Reading a nanobody interface on LAMTOR5, mutation by mutation

The surface this nanobody covers on Ragulator complex protein LAMTOR5 runs from the end of a helix, through a short loop carrying a histidine and a glycine, to neighboring strands and the tail of the chain. The structures here are computed rather than measured, and so is the effect of every mutation, which is inferred from how a structure prediction rates the interface.

Target sequence: MEKELDKHLEETMSNHGVLGTLCADHHGMCLGAKGSVSTEAAGMVTRLSELAGQLDPSSEEDPIICVESDASTLMIKKHDDITMAIHKAKVPT

Starting nanobody: QLQLVESGGGLVQAGGSMRLSCAASRNDNIIYMGWHRQAPGKQRELVAKINDEVTYYADSVKGRFTISRDNTKNTVYLQMNSLKVEDTAVYYCAAMLRLYSYDYWGQGTQVTVSS

Computed backbone of the complex, before any changes:
Amino acid sequence: MEKELDKHLEETMSNHGVLGTLCADHHGMCLGAKGSVSTEAAGMVTRLSELAGQLDPSSEEDPIICVESDASTLMIKKHDDITMAIHKAKVPT
Amino acid sequence: QLQLVESGGGLVQAGGSMRLSCAASRNDNIIYMGWHRQAPGKQRELVAKINDEVTYYADSVKGRFTISRDNTKNTVYLQMNSLKVEDTAVYYCAAMLRLYSYDYWGQGTQVTVSS
Repeated sequence: MEKELDKHLEETMSNHGVLGTLCADHHGMCLGAKGSVSTEAAGMVTRLSELAGQLDPSSEEDPIICVESDASTLMIKKHDDITMAIHKAKVPT
Repeated sequence: QLQLVESGGGLVQAGGSMRLSCAASRNDNIIYMGWHRQAPGKQRELVAKINDEVTYYADSVKGRFTISRDNTKNTVYLQMNSLKVEDTAVYYCAAMLRLYSYDYWGQGTQVTVSS
């Protein structure tokens, strides 16, 4: 049974501050989405990760992308051709 | 300091309904509130989470449970319909406050679903 991704996304939703999560493959296809992040964001999230990698080609690791707003942060990271996005509530400064 | 007080648990027959309530002592710094549950011998799991922008449900309860808030946003409710024996657990209210890196937790309320 290949349910390990869904369980991981549910566990991530239980982490402090998490409002939503999404996982996509390297084609931009949604592998799962929960909470505030819709499946329709998969392509855009994947494309952002690809572009961010091009900004620092000397790095062996893909960068972490943080899109910050007043109320929350969207964090995007690619690992092994899987792109993960986590939407977290932000502590105002 | 935030205090969360749960109420509404108890014994119910499978197929029945139950409503849990959680009152927070303040609401001016609450970012979200939610419900978790822990069945005997299992890890605690998120059931539902709510704020002004988001309502989330675990897949195991989607379509059967409804999370809501009162007008003051300092009381959260969990309406549980079509209850199953596997819903038996201690249900905990949780809240995230602004400026804190951890959630606040209530004492928990037992929900027991009999067949």

Residues are numbered sequentially along each chain, without an antibody numbering scheme. Mutations are always in the binder, whose three variable loops are CDR1, CDR2 and CDR3.

At the start, binder Y32 and K49 hydrogen bond to the target's backbone, while L46, V54 and Y56 rest against its surface. Binder D59 forms a salt bridge with target K34, and CDR3 gathers around target H16. Each step is compared with the working design, meaning the best-ranked sequence so far.

Q: What happens with M96H, in CDR3?

A: It ranks far worse. The methionine lies against target H16, G17 and A89, and with histidine the binder can no longer be placed reliably. A flexible, nonpolar chain probably fits this patch more closely than a rigid, polar ring.

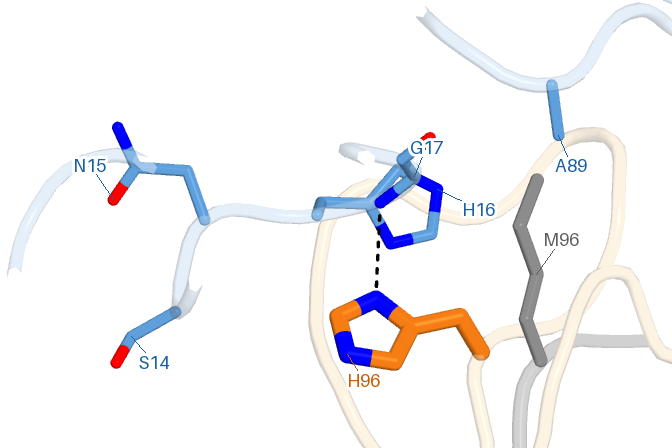
M96H is shown near target H16, G17 and A89, with the old side chain in gray, the new one in orange and target residues in blue. Dashes in these pictures mark polar contacts in a single prediction; the text follows the consensus of the predictions, so the two can differ.

Q: How does Y56K+R98E, spanning CDR2 and CDR3, fare?

A: The pair is predicted to diminish binding greatly. Binder Y56 covers target M13, K34 and G35, and R98 leans on target P92, but the variant's position is uncertain. One mutation removes an aromatic face and the other reverses a charge, and this step cannot separate their effects.

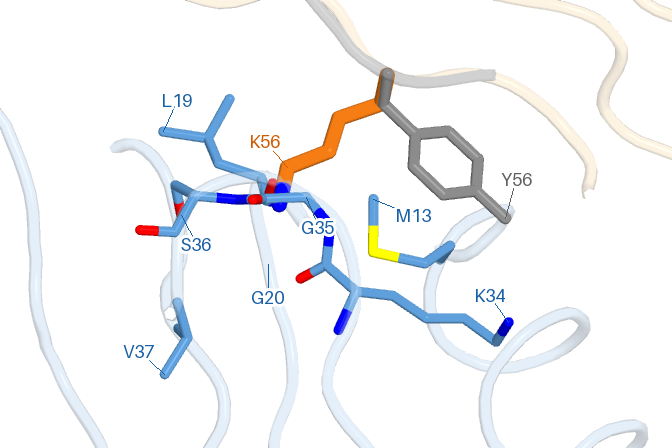
Y56K is overlaid on the earlier design's pose beside target M13, K34 and G35.

Q: What does K49M+R98Y do in the same two loops?

A: The calculation strongly disfavors it. Binder K49 donates hydrogen bonds to the backbone of target M13 and V18, which a methionine side chain cannot do. That loss could explain why no dependable complex emerges, although replacing R98 beside target P92 may contribute.

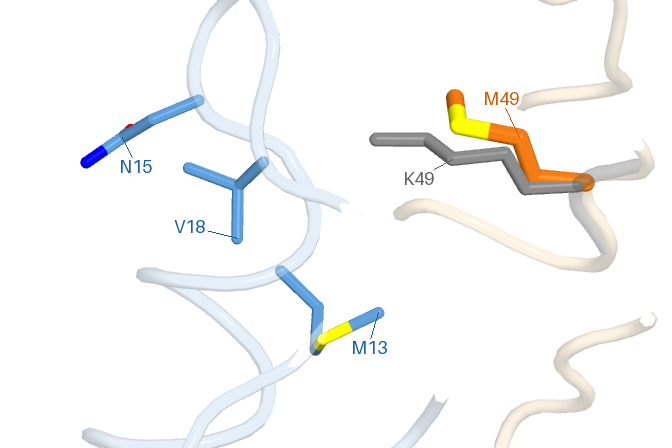
K49M is laid onto the earlier design's pose near target M13, N15 and V18.

Q: How does CDR3 respond to M96N+L99G?

A: This is a much poorer predicted binder, with no clear docking position. Asparagine puts a short, polar amide where methionine meets target H16, G17 and A89. Glycine removes a leucine that only grazes target V91 and P92, and may loosen the loop. Either could be costly.

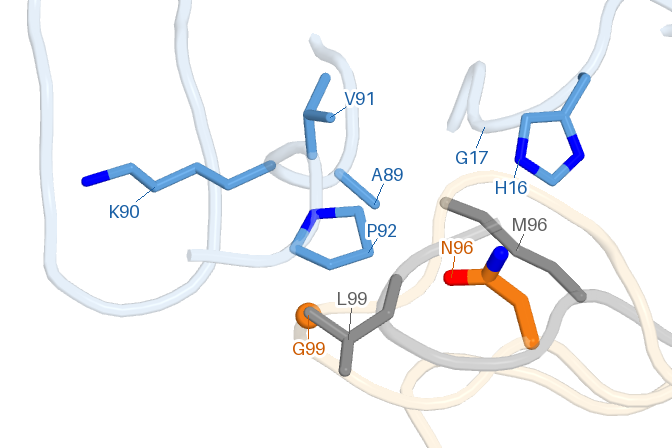
M96N+L99G appears with target H16, G17, A89, V91 and P92.

Q: What about Y32Q, in CDR1?

A: It ranks far worse. The tyrosine both rests on target G17 and hydrogen bonds to its backbone, while the glutamine variant has no trustworthy placement. Glycine leaves its backbone accessible to a flat ring. Glutamine can form hydrogen bonds too, but probably lacks the reach and shape needed here.

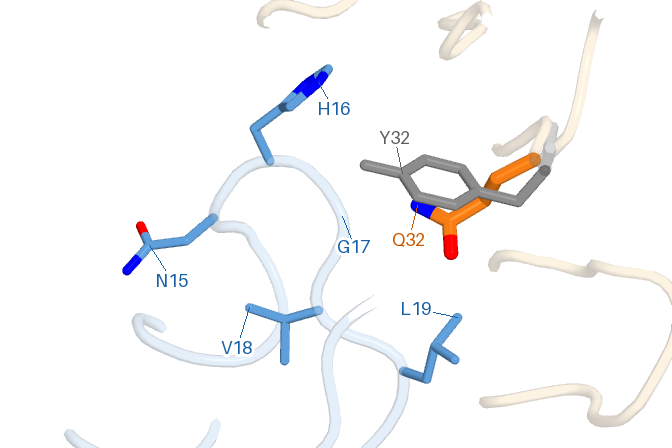
Y32Q is shown beside target H16, G17 and L19.

Q: Where does A58V+R98S, in CDR2 and CDR3, rank?

A: It ranks worse. Binder A58 has only marginal contact with target E10, and R98 lies against target P92. Valine adds branched bulk and serine removes a long, charged chain, but with the new arrangement unresolved, neither can be singled out.

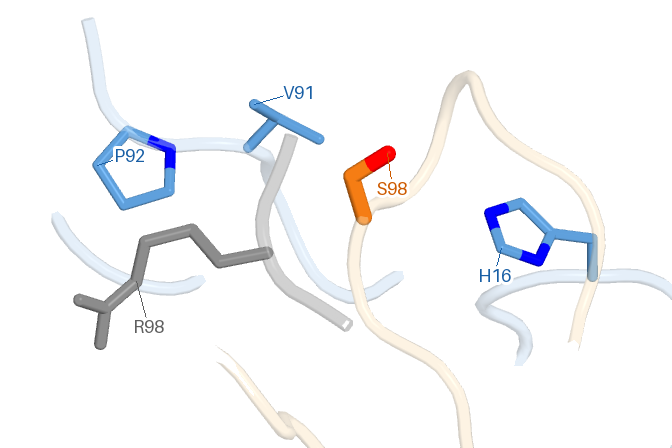
R98S is superimposed on the earlier design's pose with target H16, V91 and P92.

Q: What is the effect of L99F, in CDR3?

A: It is predicted to diminish binding. Leucine just brushes target V91 and P92, and the phenylalanine variant is not docked with any certainty. The larger ring may be awkward for the loop, though such faint contacts do not explain the result.

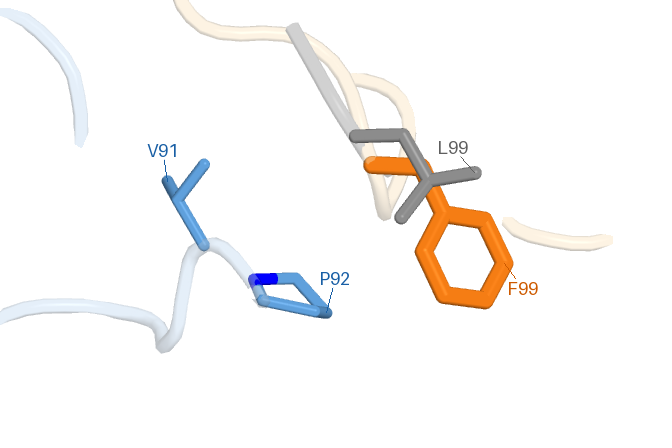
L99F is drawn with target V91 and P92.

Q: And L99S, at the same position?

A: The ranking is essentially unchanged, so the working design keeps leucine. Serine makes no consistent contact with the target, which suggests that leucine's light touch on target V91 and P92 contributes little. This position seems to accept a small polar group more readily than a large ring.

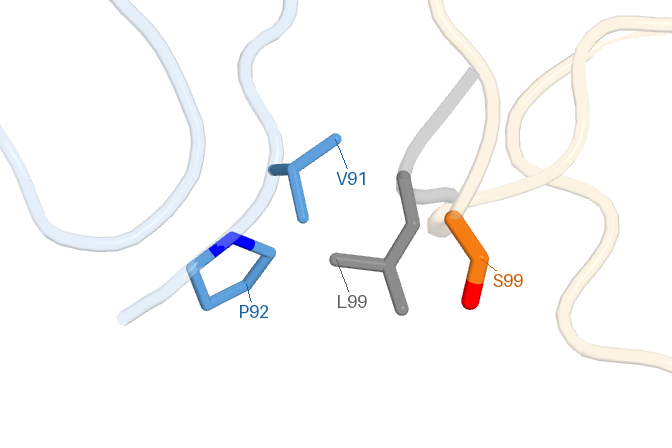
L99S is drawn with target V91 and P92.

Q: What does Y56K do by itself in CDR2?

A: It is strongly disfavored by the calculation, so this mutation is enough for a large loss without R98E. The ring that covers target M13, K34 and G35 is gone, and the binding geometry becomes doubtful. Lysine offers no comparable flat surface, and its positive charge may be repelled by target K34.

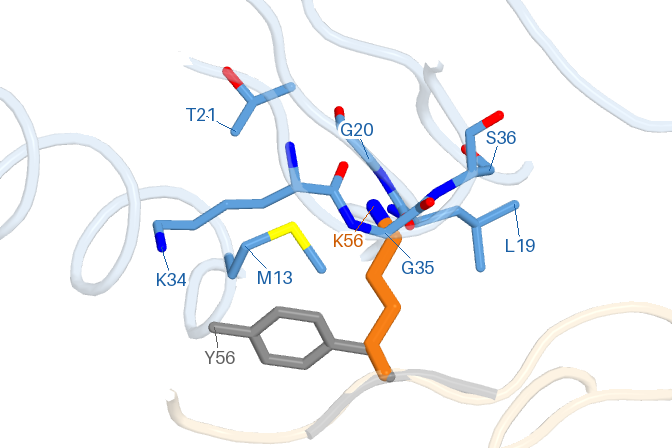
Y56K is placed on the earlier design's pose near target M13, K34, G35 and S36.

Q: How does M96P+Y102N, within CDR3, compare?

A: It ranks far worse, and its fit to the target is undetermined. Proline restricts the backbone and cannot reach as methionine does toward target H16, G17 and A89. Binder Y102 only skims target H16, but its replacement could also matter.

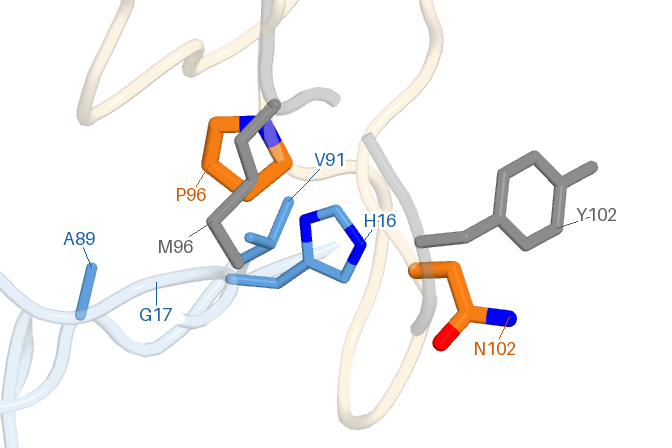
M96P+Y102N is shown with target H16, G17, A89 and V91.

Q: What follows from S101R, also in CDR3?

A: Predicted binding stays about level, and the mutation is not kept. Arginine preserves serine's backbone hydrogen bond to target H16 and adds contact with target V91, while binder D103 gains a backbone hydrogen bond to that same histidine. Extra contacts do not necessarily raise a design's rank.

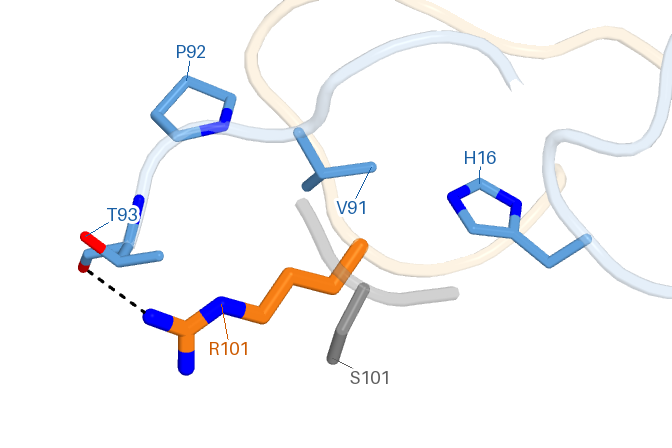
S101R appears beside target H16, V91 and P92.

Q: What does M96S do at the base of CDR3?

A: It makes a far poorer predicted binder, whose position cannot be pinned down. Serine is probably too short and polar to cover target H16, G17 and A89. Since both a small residue and a histidine ring fare badly alone, methionine's combination of length, flexibility and nonpolar surface seems important.

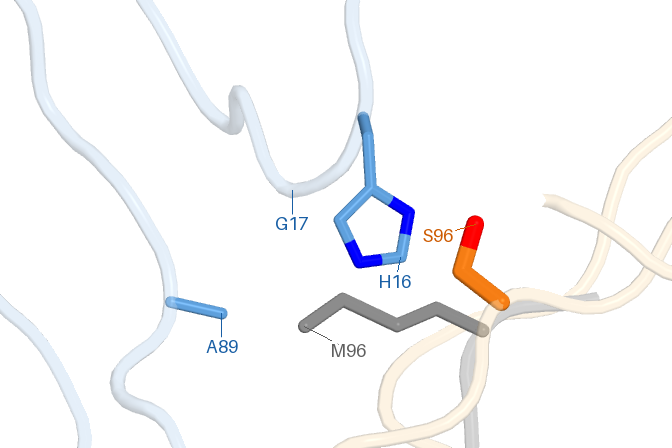
M96S is shown with target H16, G17 and A89.

Q: How does Y102G, later in that loop, fare?

A: It is predicted to diminish binding sharply, leaving no reliable model of the complex. The tyrosine's glancing contact with target H16 does not account for this. Its ring may support the shape of CDR3, or glycine may make the backbone too mobile.

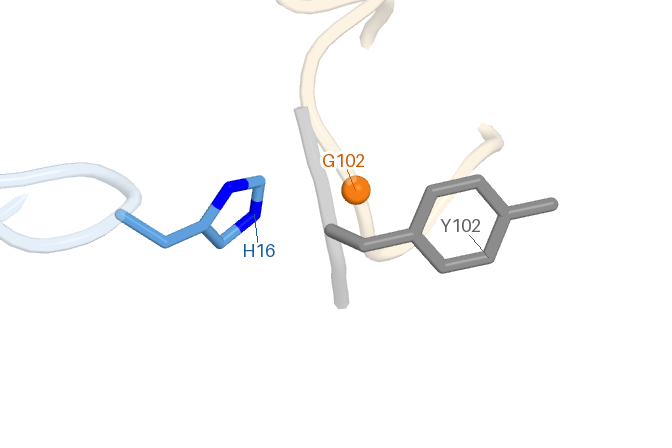
Y102G is drawn next to target H16.

Q: What happens with N51F+S101D, in CDR2 and CDR3?

A: The pair ranks better and becomes the working design. Where asparagine hardly reaches target L19, phenylalanine settles against it, a natural match of nonpolar side chains. Binder D101 hydrogen bonds to target H16, replacing serine's backbone bond, and meets target V91. Binder Y102 also gains a backbone hydrogen bond to the histidine. Both mutations offer plausible benefits, and neither is tested alone.

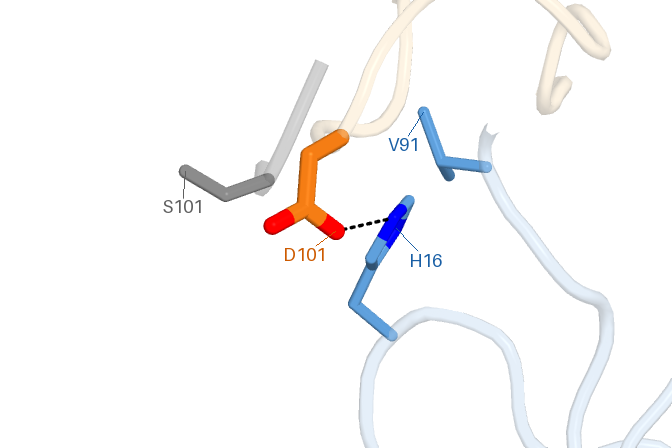
S101D is shown with target H16 and V91.

Q: On this background, what does M96T+Y100F do in CDR3?

A: The calculation disfavors it heavily and finds no convincing placement. Binder Y100 now lies at the fringe of target H16 and V91, and phenylalanine removes only its hydroxyl. Given the earlier steps, losing methionine's fit against target H16, G17 and A89 is the likelier cause, though the pair does not prove it.

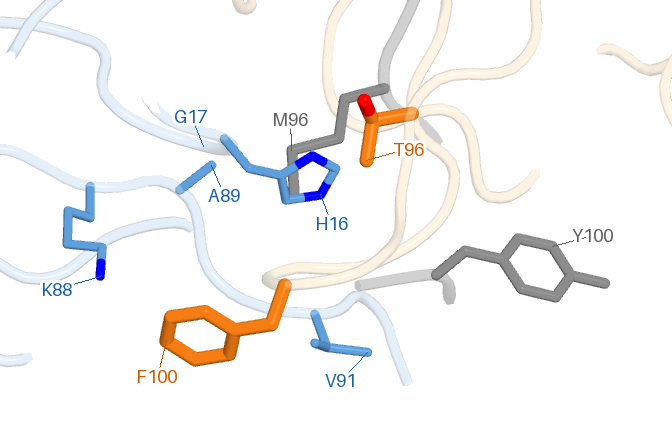
M96T+Y100F appears with target H16, G17, A89 and V91.

Q: What about I31V, in CDR1?

A: It is predicted to boost binding and is carried forward. Isoleucine presses against target A89, whereas valine, one carbon smaller, only grazes target L19 and A89. Elsewhere, binder L99 comes to rest on target P92, and binder Y100 regains its backbone hydrogen bond to target H16. Trimming CDR1 may let CDR3 seat more comfortably.

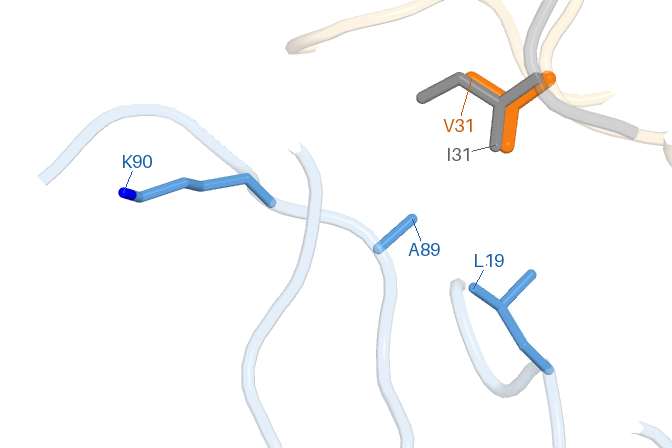
I31V is shown near target L19, A89 and K90.

Q: How does Y32L, one position along, compare?

A: It ranks far worse. Tyrosine now lies against target L19 as well as G17, still hydrogen bonding to the glycine's backbone. Leucine is nonpolar but has neither ring nor hydroxyl, and the variant's docking is uncertain. Hydrophobic character alone appears insufficient here.

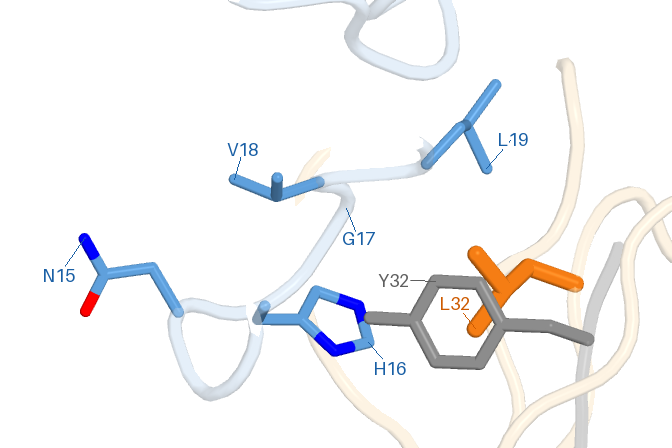
Y32L is drawn with target G17, V18 and L19.

Q: What is the effect of Y32N+Y100R, in CDR1 and CDR3?

A: The result is a much poorer predicted binder. Asparagine loses tyrosine's hold on target G17 and scarcely reaches target L19. Arginine keeps the backbone hydrogen bond from position 100 to target H16, but binder Y102 loses its own, and binder L99 leaves target P92. The other Y32 variants point to the missing tyrosine, although arginine may share responsibility.

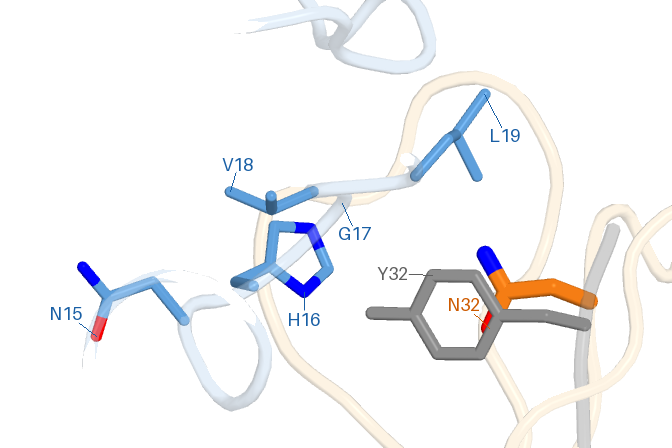
Y32N is shown beside target H16, G17 and L19.

Q: What does Y100E do in CDR3?

A: It is favored by the calculation and joins the working design. Glutamate retains the backbone hydrogen bond to target H16, while binder L99 shifts from target P92 to K90. A negative charge may suit the neighborhood of that histidine and lysine, but no new salt bridge appears, so the contacts leave the gain partly unexplained.

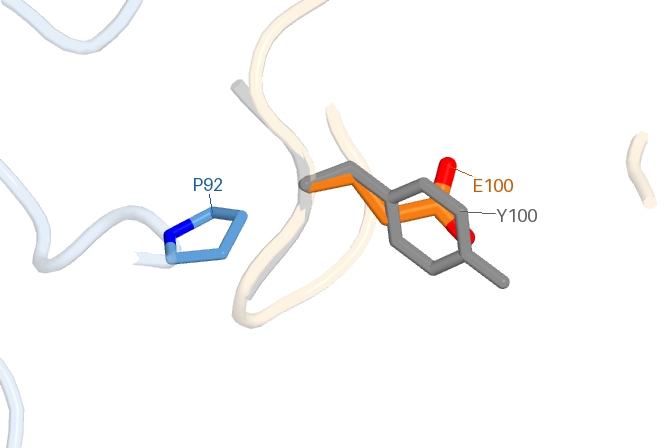
Y100E is drawn with target P92.

The best design overall carries I31V+N51F+Y100E+S101D. It ranks far better than the start, and its interface is predicted with confidence.

Final nanobody: QLQLVESGGGLVQAGGSMRLSCAASRNDNIVYMGWHRQAPGKQRELVAKIFDEVTYYADSVKGRFTISRDNTKNTVYLQMNSLKVEDTAVYYCAAMLRLEDYDYWGQGTQVTVSS

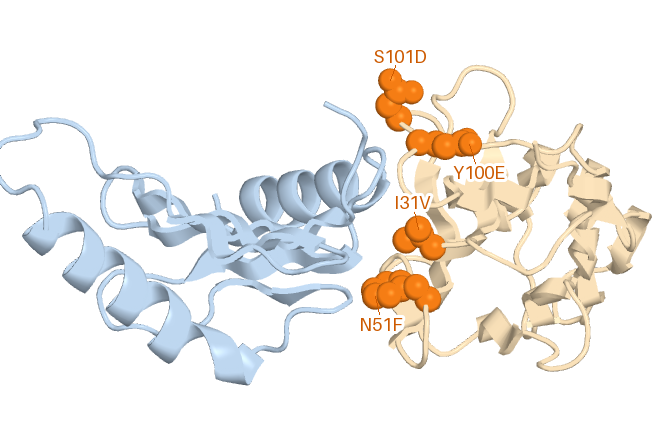
The whole final complex shows the target in pale blue and the binder in pale orange, with side chains that differ from the start as orange spheres.

The predictions favor a binder that grips the backbone around target H16 and G17 and covers the nonpolar surface nearby. In the binder, that means tyrosine at 32 for its ring and its hydrogen bond to target G17, flexible methionine at 96 against target H16, G17 and A89, and an aromatic side chain at 56 across target M13, K34 and G35. Lysine at 49 supplies hydrogen bonds to the target backbone, though its importance rests on a paired mutation. Tyrosine at 102 is also worth keeping, perhaps for loop shape.

Around that core, the calculation prefers the smaller valine at binder position 31, glutamate at 100, and phenylalanine at 51 together with aspartate at 101. In the final model, F51 lies against target L19 and S36, D101 rests on target P92, and binder E100, Y102 and D103 hydrogen bond to target H16. The predictions argue against replacing binder Y32 or M96, putting lysine at 56 or glycine at 102, and enlarging 99 to phenylalanine.